# An antibody Fv against a colicin/pyocin immunity protein

The starting design is an antibody Fv that sits against a colicin/pyocin immunity protein from Actinomycetes, using loops from both its heavy and light chains. Every structure and binding outcome here comes from computation, and nothing has been measured.

Target sequence: MSERERLIEIVQRLMDGDYSSEEEVDSLVAEFQGGVLDPAATELIFWSTDHFDHEPTAAEVVDRALSYSPIEL

Starting design: VH: EVQLVESGGGLVKPGGSLRLSCAASGFDFERAIMNWVRQAPGKGLEWVGRIRSKTFNYPTDYAAPVKGRFTISRDDSKNTLYLQMNSLKSEDTAVYYCTTKRRGLPTFELEYYWGQGTLVTVSS VL: QSVLTQPPSVSGAPGQRVTISCTGSSSNIGAGYNVYWYQQLPGTAPKLIIYGSNKRPSGVPDRFSASKSGPSASLAITGLQAEDEADYYCQSYDGSLNHRMVFGTGTKVTVL

Folding the sequences together gives this model.
Amino acid sequence: MSERERLIEIVQRLMDGDYSSEEEVDSLVAEFQGGVLDPAATELIFWSTDHFDHEPTAAEVVDRALSYSPIEL
Amino acid sequence: EVQLVESGGGLVKPGGSLRLSCAASGFDFERAIMNWVRQAPGKGLEWVGRIRSKTFNYPTDYAAPVKGRFTISRDDSKNTLYLQMNSLKSEDTAVYYCTTKRRGLPTFELEYYWGQGTLVTVSS
Amino acid sequence: QSVLTQPPSVSGAPGQRVTISCTGSSSNIGAGYNVYWYQQLPGTAPKLIIYGSNKRPSGVPDRFSASKSGPSASLAITGLQAEDEADYYCQSYDGSLNHRMVFGTGTKVTVL
């Protein structure tokens, strides 16, 4: 499983509510954040309406997070 | 808490015009994507169009059967969505609903809210 | 035009389980877009009963559940009751149509 595929799985689980506790949510979020350069990447999941002009898929969220470039500030 | 109320429906002759309103309350209207959906008598739900939020400078999109005849606009200061319908045809006869997803925390738990609808009848 | 296909009708006796399929494509459900389900009683607006993958708004009984797999989704109603007799619509988004809402063809549930 590629890094991208793993990140998509994590985001998909968060979007689907496929977890049983806040601790599991925190673990999934930490793994997602650790896999991408965007320091605010969790906003793409939890505040997606501020970042997408449509409801995104998990793949769209991950690809946006992976395309982050700190040089383009 | 969230409330959407459509108004302005009625009887109009083919070729006529009508303007619908959707009064919104209980959510952050300015950041919401707003949709118009219609349902002809005895038929299924049909997406009519949408207007996106101020964040994206209000883009609009329309279903093919209404493109060029219908115009969606909004006034964020009045929390009101509009549908201007021109060159009306008998096949535009339907109950018209406004609907939106409420922006919440966390945003992946967005629910859809619907008004009760307003009936538009296009008949000679 | 509808882009999501549902059976025109399903039926079951009280207490039974019924399922409603919602078949899309690689540009909508198959692309990973969320699926929503609506119940519509005669003469009323659609009521949301499922959002996300299997979440119920407050007040929707847990005998309603949903899932998705590939380009398809399914709504299940267990413990079927007379008040469940209604029309049911699935809804998603289609990436090839600029992410607009797309609706299913609708399914009438009849309680025998």

Numbering runs sequentially along each chain, without an antibody numbering scheme. Binder residues are marked heavy or light.

Target Glu55 forms a salt bridge with heavy Lys101 and hydrogen bonds with light Asn34, Tyr36 and Tyr93. Heavy Arg31 and Arg52 pair with target Asp50 and Asp53, while heavy CDR3 lies against target Leu14, Phe46 and Trp47. Light Ser53 and Lys55 rest beside target Asp16.

Each design makes one change to the template, meaning the best design so far, and is compared with it.

## Heavy CDR3 and the light-chain loops

What does heavy F108P do to affinity for the target?

Result: No discernible effect is predicted, so the template stands. Heavy Phe108 lies against target Leu14 and Phe46, whereas proline only grazes target Leu14, Met15 and Tyr19. The aromatic ring appears to contribute little, despite its hydrophobic neighbours.

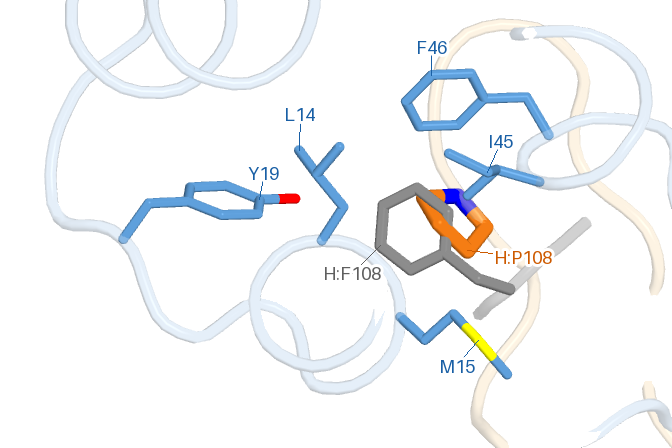
Heavy F108P near target Leu14, Met15, Tyr19 and Phe46, with the old side chain gray, the new one orange and target residues blue. Each close-up shows one of several predicted models, with close polar atoms joined by dashes; a bond that most other predictions lack is treated as absent in the text.

Is the light S53T design worse at binding than the template?

Result: No, it is predicted to be equivalent, and the template is kept. Light Ser53 in CDR2 touches target Asp16, but the branched threonine finds no lasting partner. Light Tyr36 also loses its packing with target Glu55. Neither loss seems to cost much here.

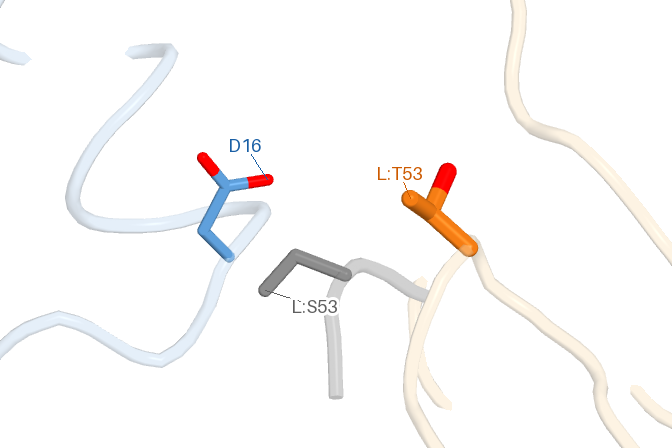
Light S53T beside target Asp16.

How would you describe the impact of light Y93H on binding?

Result: Negative, by the prediction, so the change is dropped. Light Tyr93 in CDR3 lies against target Glu55 and hydrogen bonds to it. Histidine is shorter and may be unable to do the same, but the new complex is modelled too uncertainly to say where it sits.

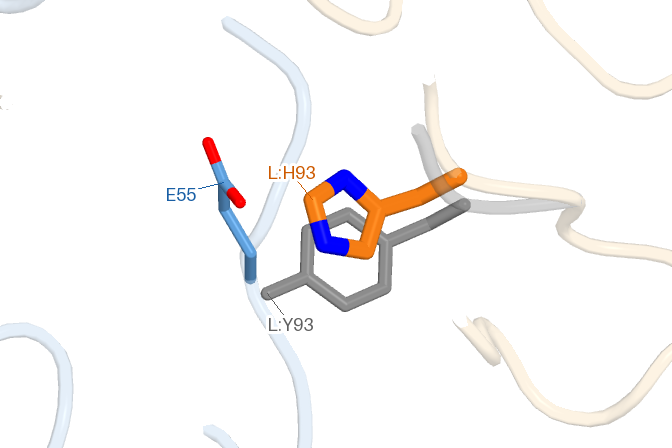
Light Y93H with target Glu55.

## Light CDR2 and CDR1

How does light S53K affect affinity?

Result: Predicted affinity increases, and this design becomes the template. Like serine, light Lys53 touches target Asp16, and it adds a hydrogen bond from its own backbone. Heavy Phe56 also gains contact with target His51. A positive charge plausibly suits this acidic loop in a way that neutral serine and threonine do not, although no salt bridge appears in this design.

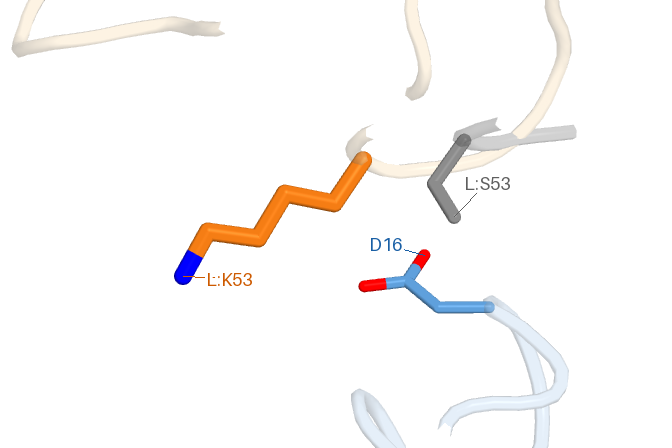
Light S53K beside target Asp16.

Does the light K55Y design bind less well than the template?

Result: No, it is predicted to bind better, and it takes over as the template. Light Lys55 in CDR2 reaches only target Gly17, touching it and bonding to its backbone. Tyrosine spreads across target Met15, Asp16 and Gly17, and hydrogen bonds to target Tyr19 and the backbone of target Leu14.

Its neighbours engage too. Light Lys53 and Asn54 make backbone-to-backbone bonds with target Asp16, and light Lys53 forms a salt bridge with target Asp18, while heavy Phe56 leaves target His51. A broad ring with a polar tip seems to seat the whole loop against this helix end.

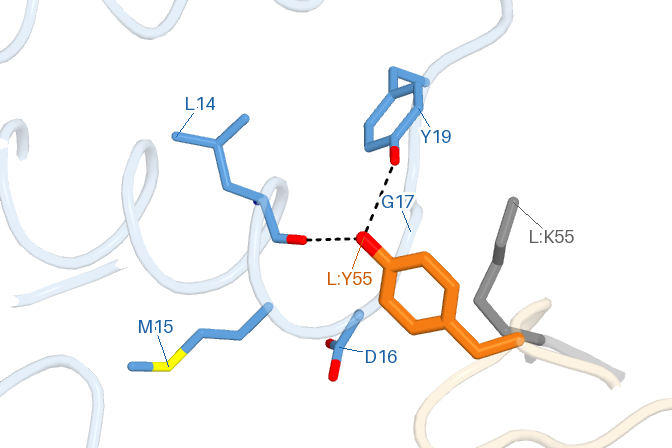
Light K55Y with target Leu14, Met15, Asp16, Gly17 and Tyr19, the old binder overlaid on the new pose.

What impact would you expect from light N34Q?

Result: Positive, according to the prediction, and the template now carries light S53K, K55Y and N34Q. Light Asn34 in CDR1 hydrogen bonds to target Glu55. Glutamine, with the same amide one carbon further out, bonds to the backbone of target Met15 instead. The exchange may pay because target Glu55 has other partners, while the new bond reinforces the patch held by light CDR2.

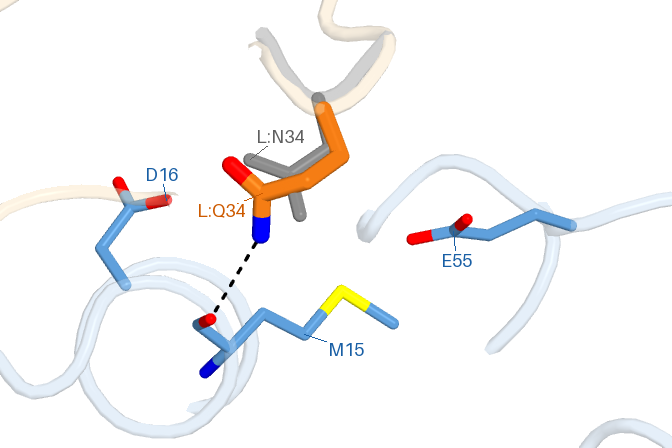
Light N34Q among target Met15, Asp16 and Glu55.

What happens to affinity with light Y36G?

Result: Computed affinity decreases, and the template stays. Light Tyr36 in CDR1 gives target Glu55 both a hydrogen bond and a ring to rest against, and glycine offers neither. Heavy Arg103 and Leu105 gain contact with target Trp47, and light Gln34 bonds to target Gln12, but these apparently do not compensate.

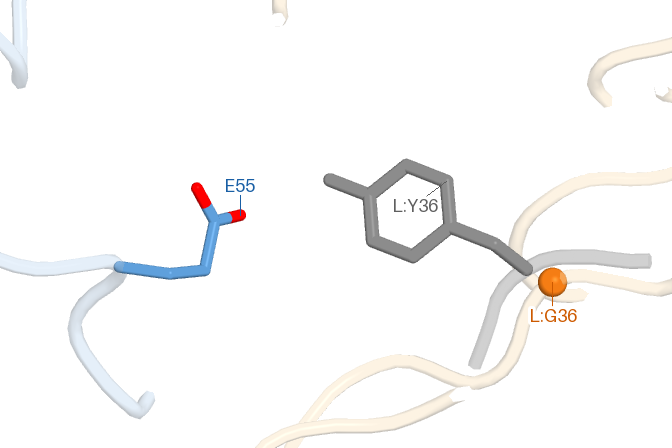
Light Y36G with target Glu55.

## Heavy CDR3 and light CDR1

Is the heavy F108H design a weaker binder than the template?

Result: No, the two are modelled as equivalent, and the change is not kept. Heavy Phe108 touches target Phe46, while histidine holds no consistent contact. Heavy Leu105 meets target Phe46 instead, and heavy Arg103 meets target Trp47. As with proline, the phenyl ring looks dispensable, perhaps because neighbours can cover the same surface.

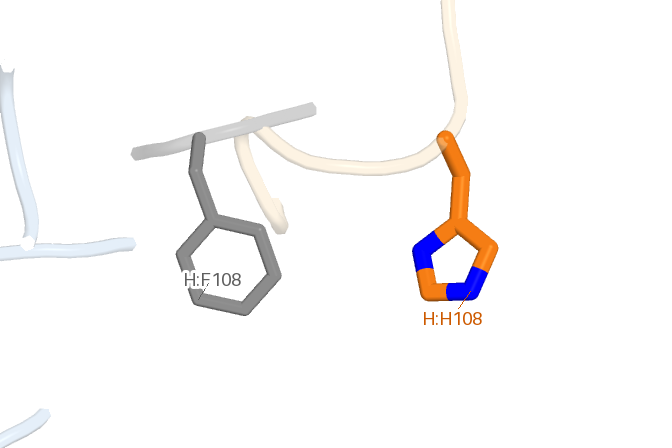
Heavy F108H, with the old binder overlaid on the new pose and no target residue near enough to draw.

How much does heavy G104I matter to binding?

Result: Its predicted impact is negligible, leaving the template as it is. Heavy Gly104 in CDR3 just brushes target Trp47, and isoleucine makes no lasting contact. Elsewhere, heavy Phe56 meets target His51 and heavy Leu105 meets target Phe46. The loop seems to tolerate this hydrophobic bulk without using it.

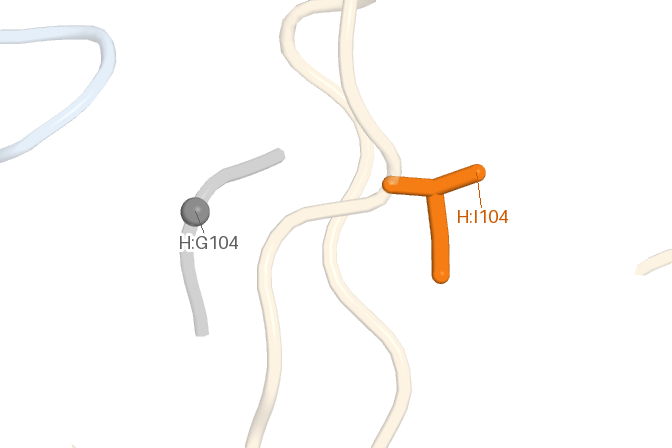
Heavy G104I, with the old binder superimposed on the new pose and no target residue within drawing range.

What is the effect of light Y33L on affinity?

Result: Predicted affinity falls sharply, and the change is discarded. Light Tyr33 in CDR1 rests against target Thr57, and so does leucine, so that contact does not explain the drop.

The differences lie elsewhere. Heavy Arg52 loses its salt bridge to target Asp53, light Tyr36 its packing with target Glu55, and light Asn54 its backbone bond to target Asp16. The heavy chain gains contacts at target Thr49 and Asp50. The tyrosine may help set the angle of the whole Fv.

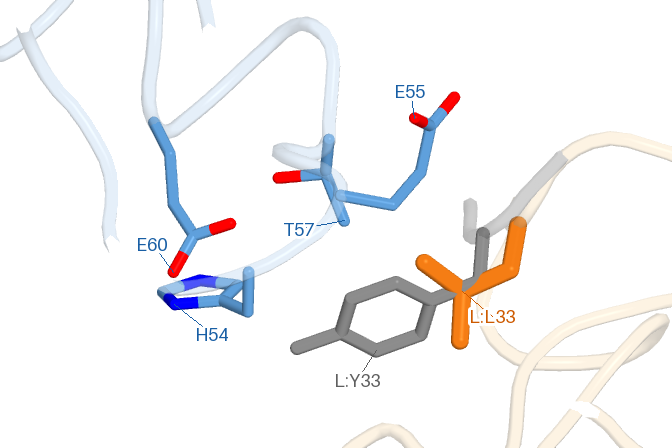
Light Y33L near target His54, Glu55, Thr57 and Glu60.

Does the heavy L105I design bind worse than the template?

Result: No, its expected binding is about the same, and the template remains. Heavy Leu105 in CDR3 skims target Phe46 and Trp47, and isoleucine skims only target Phe46. Moving the branch of so lightly engaged a side chain probably alters little.

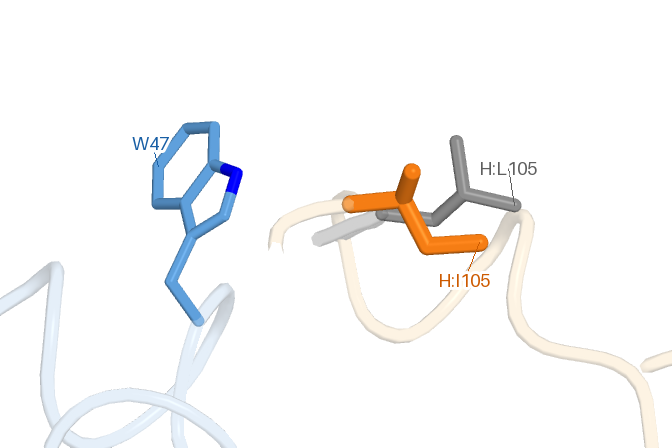
Heavy L105I near target Trp47.

How would you judge the impact of light G32S?

Result: Strongly negative in the prediction, so the template keeps its glycine. Light Gly32 in CDR1 lies at the fringe of target Gln12 and Thr57, and serine retains only the faint contact with target Gln12. Light Asn54 loses its bonds to the backbone of target Asp16 and Gly17, and light Tyr36 loses its packing with target Glu55. Heavy-chain contacts grow at target Thr49 and Asp50.

Glycine permits backbone shapes that other residues resist, so even a small side chain may distort this loop.

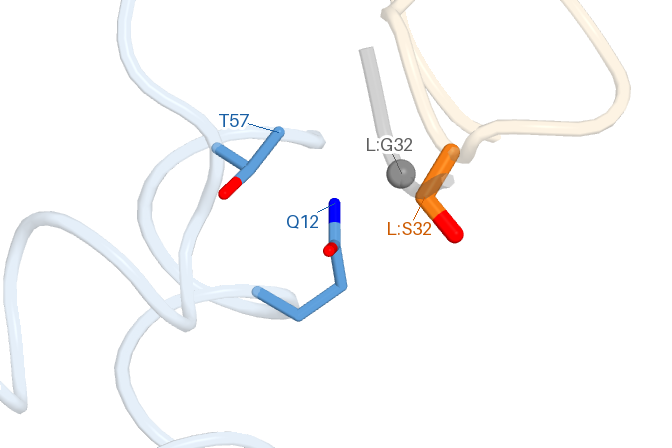
Light G32S near target Gln12 and Thr57.

## Around target Glu55 and the neighbouring loops

How does affinity respond to light H99S?

Result: Modelled affinity drops steeply, and the change is set aside. Light His99 in CDR3 lies against target His54. Serine keeps that contact, touches target Glu55 and bonds to its backbone, which looks like a local gain.

However, the heavy Arg52 salt bridge to target Asp53 disappears, as do the hydrogen bonds from light Gln34 to target Met15 and from light Tyr36 to target Glu55. New contacts form at target Gln12, Thr49 and His51. The smaller residue may let the target settle into a less favorable position.

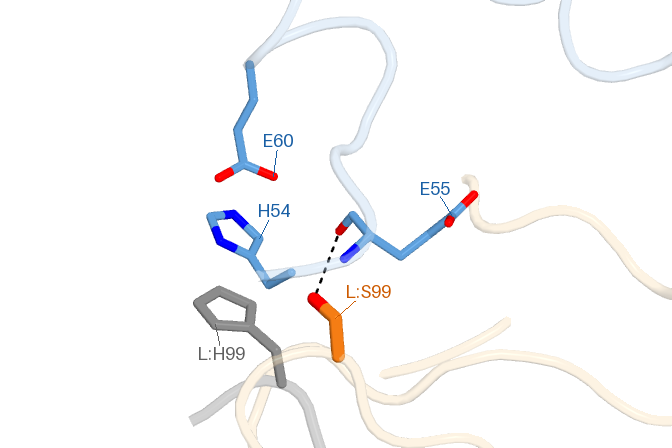
Light H99S with target His54, Glu55 and Glu60.

Is the light Y36F design a poorer binder than the template?

Result: Yes, it is predicted to be far poorer, and it is not adopted. Phenylalanine lacks only the hydroxyl of light Tyr36, yet both the hydrogen bond and the packing with target Glu55 vanish. Light Tyr55 also leaves target Met15, while the heavy chain gains contacts at target Thr49 and Asp50. A ring alone appears to be a poor partner for this carboxylate.

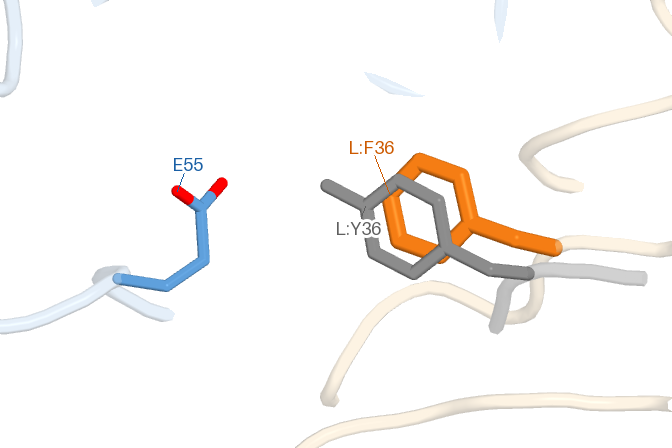
Light Y36F with target Glu55.

What impact does light Y36A have on binding?

Result: A negative one is predicted, so the template again stands. Alanine loses the hold that light Tyr36 has on target Glu55, although light Tyr51 now hydrogen bonds to that glutamate. Light Gln34 packs against target Met15 as light Tyr55 moves off it.

Glycine, phenylalanine and alanine all lack the hydroxyl, suggesting a shared cause. Phenylalanine may fare worst because its ring occupies space that water or another polar group could use.

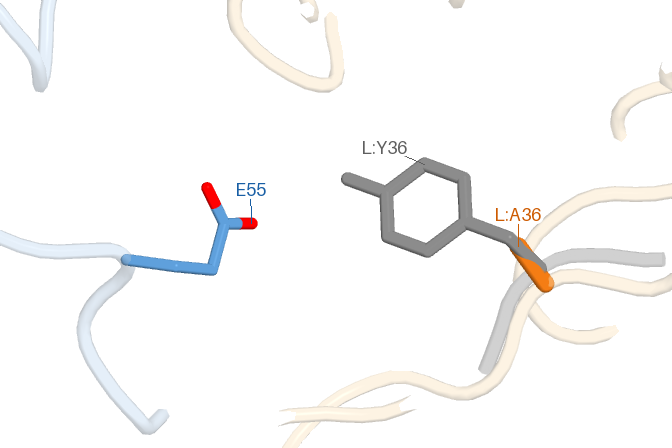
Light Y36A with target Glu55.

What does heavy G104E do to affinity?

Result: Computed affinity decreases greatly, and the change is dropped. Heavy Gly104 brushes target Trp47, while glutamate finds no stable partner. Light Gln34 gains packing with target Met15, but light Asn54 loses its bonds to target Asp16 and Gly17, and light Tyr36 its packing with target Glu55.

Since isoleucine is tolerated here, losing glycine is unlikely to be the whole cause. Repulsion from the acidic target is a plausible explanation.

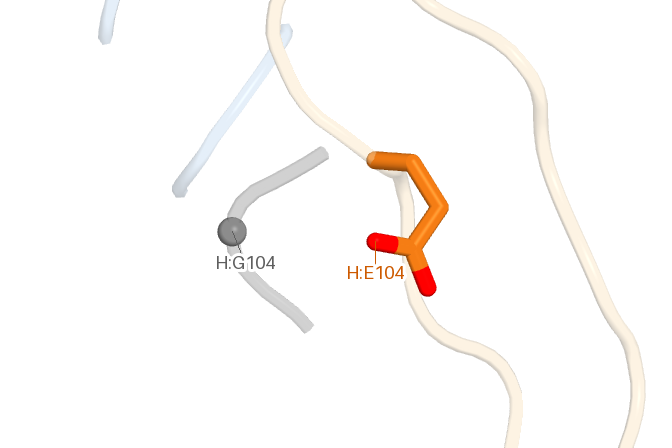
Heavy G104E, with the old binder overlaid on the new pose and no target residue close enough to show.

Is the light Q34Y design worse at binding than the template?

Result: Yes, much worse by the prediction, so glutamine stays. Tyrosine keeps the bond that light Gln34 makes to the target Met15 backbone, and adds hydrogen bonds to target Gln12 and Asp16. The heavy chain also gains contacts at target Phe46, Trp47 and His51.

Yet light Lys53 and Asn54 lose their backbone pairing with target Asp16, and light Tyr36 loses its packing with target Glu55. The bulky ring seems to compete with light CDR2 for target Asp16, which the slimmer amides apparently avoid.

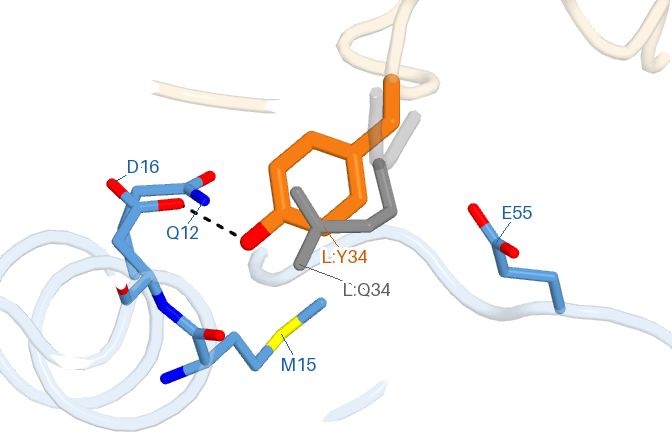
Light Q34Y among target Gln12, Met15, Asp16 and Glu55.

## The whole interface

The best design overall carries light S53K, K55Y and N34Q. It is predicted to bind far better than the starting design, and its interface is modelled with confidence.

Final design: VH: EVQLVESGGGLVKPGGSLRLSCAASGFDFERAIMNWVRQAPGKGLEWVGRIRSKTFNYPTDYAAPVKGRFTISRDDSKNTLYLQMNSLKSEDTAVYYCTTKRRGLPTFELEYYWGQGTLVTVSS VL: QSVLTQPPSVSGAPGQRVTISCTGSSSNIGAGYQVYWYQQLPGTAPKLIIYGKNYRPSGVPDRFSASKSGPSASLAITGLQAEDEADYYCQSYDGSLNHRMVFGTGTKVTVL

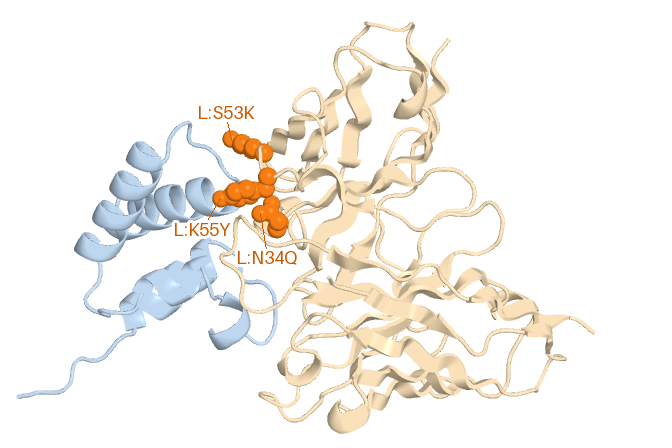
The whole final complex, with the target pale blue, the binder pale orange and side chains that differ from the start as orange spheres.

Along target Leu14 to Tyr19, the predictions favor a light chain that engages the backbone as well as the side chains. That means tyrosine at light 55 to cover the surface, glutamine at light 34 to reach target Met15, and lysine at light 53 for target Asp18. Light Lys53 and Asn54 pair with the target Asp16 backbone, while framework light Lys68 forms a salt bridge with its side chain.

Around target Asp53 to Thr57, they favor positive charges and polar aromatics. Heavy Arg52 and Lys101 pair with target Asp53 and Glu55, and heavy Phe56 lies against target Phe52 and Asp53. Light Tyr33, Tyr36, Tyr93 and His99 are best retained, along with light Gly32. The heavy CDR3 positions near target Phe46 and Trp47 are more forgiving, though no change tried there improves predicted binding.

The predictions argue against an acid at heavy 104, a bulky ring at light 34 and removing the hydroxyl at light 36. They also disfavor extra local contacts that come at the expense of the bonds holding target Asp16, Asp53 and Glu55.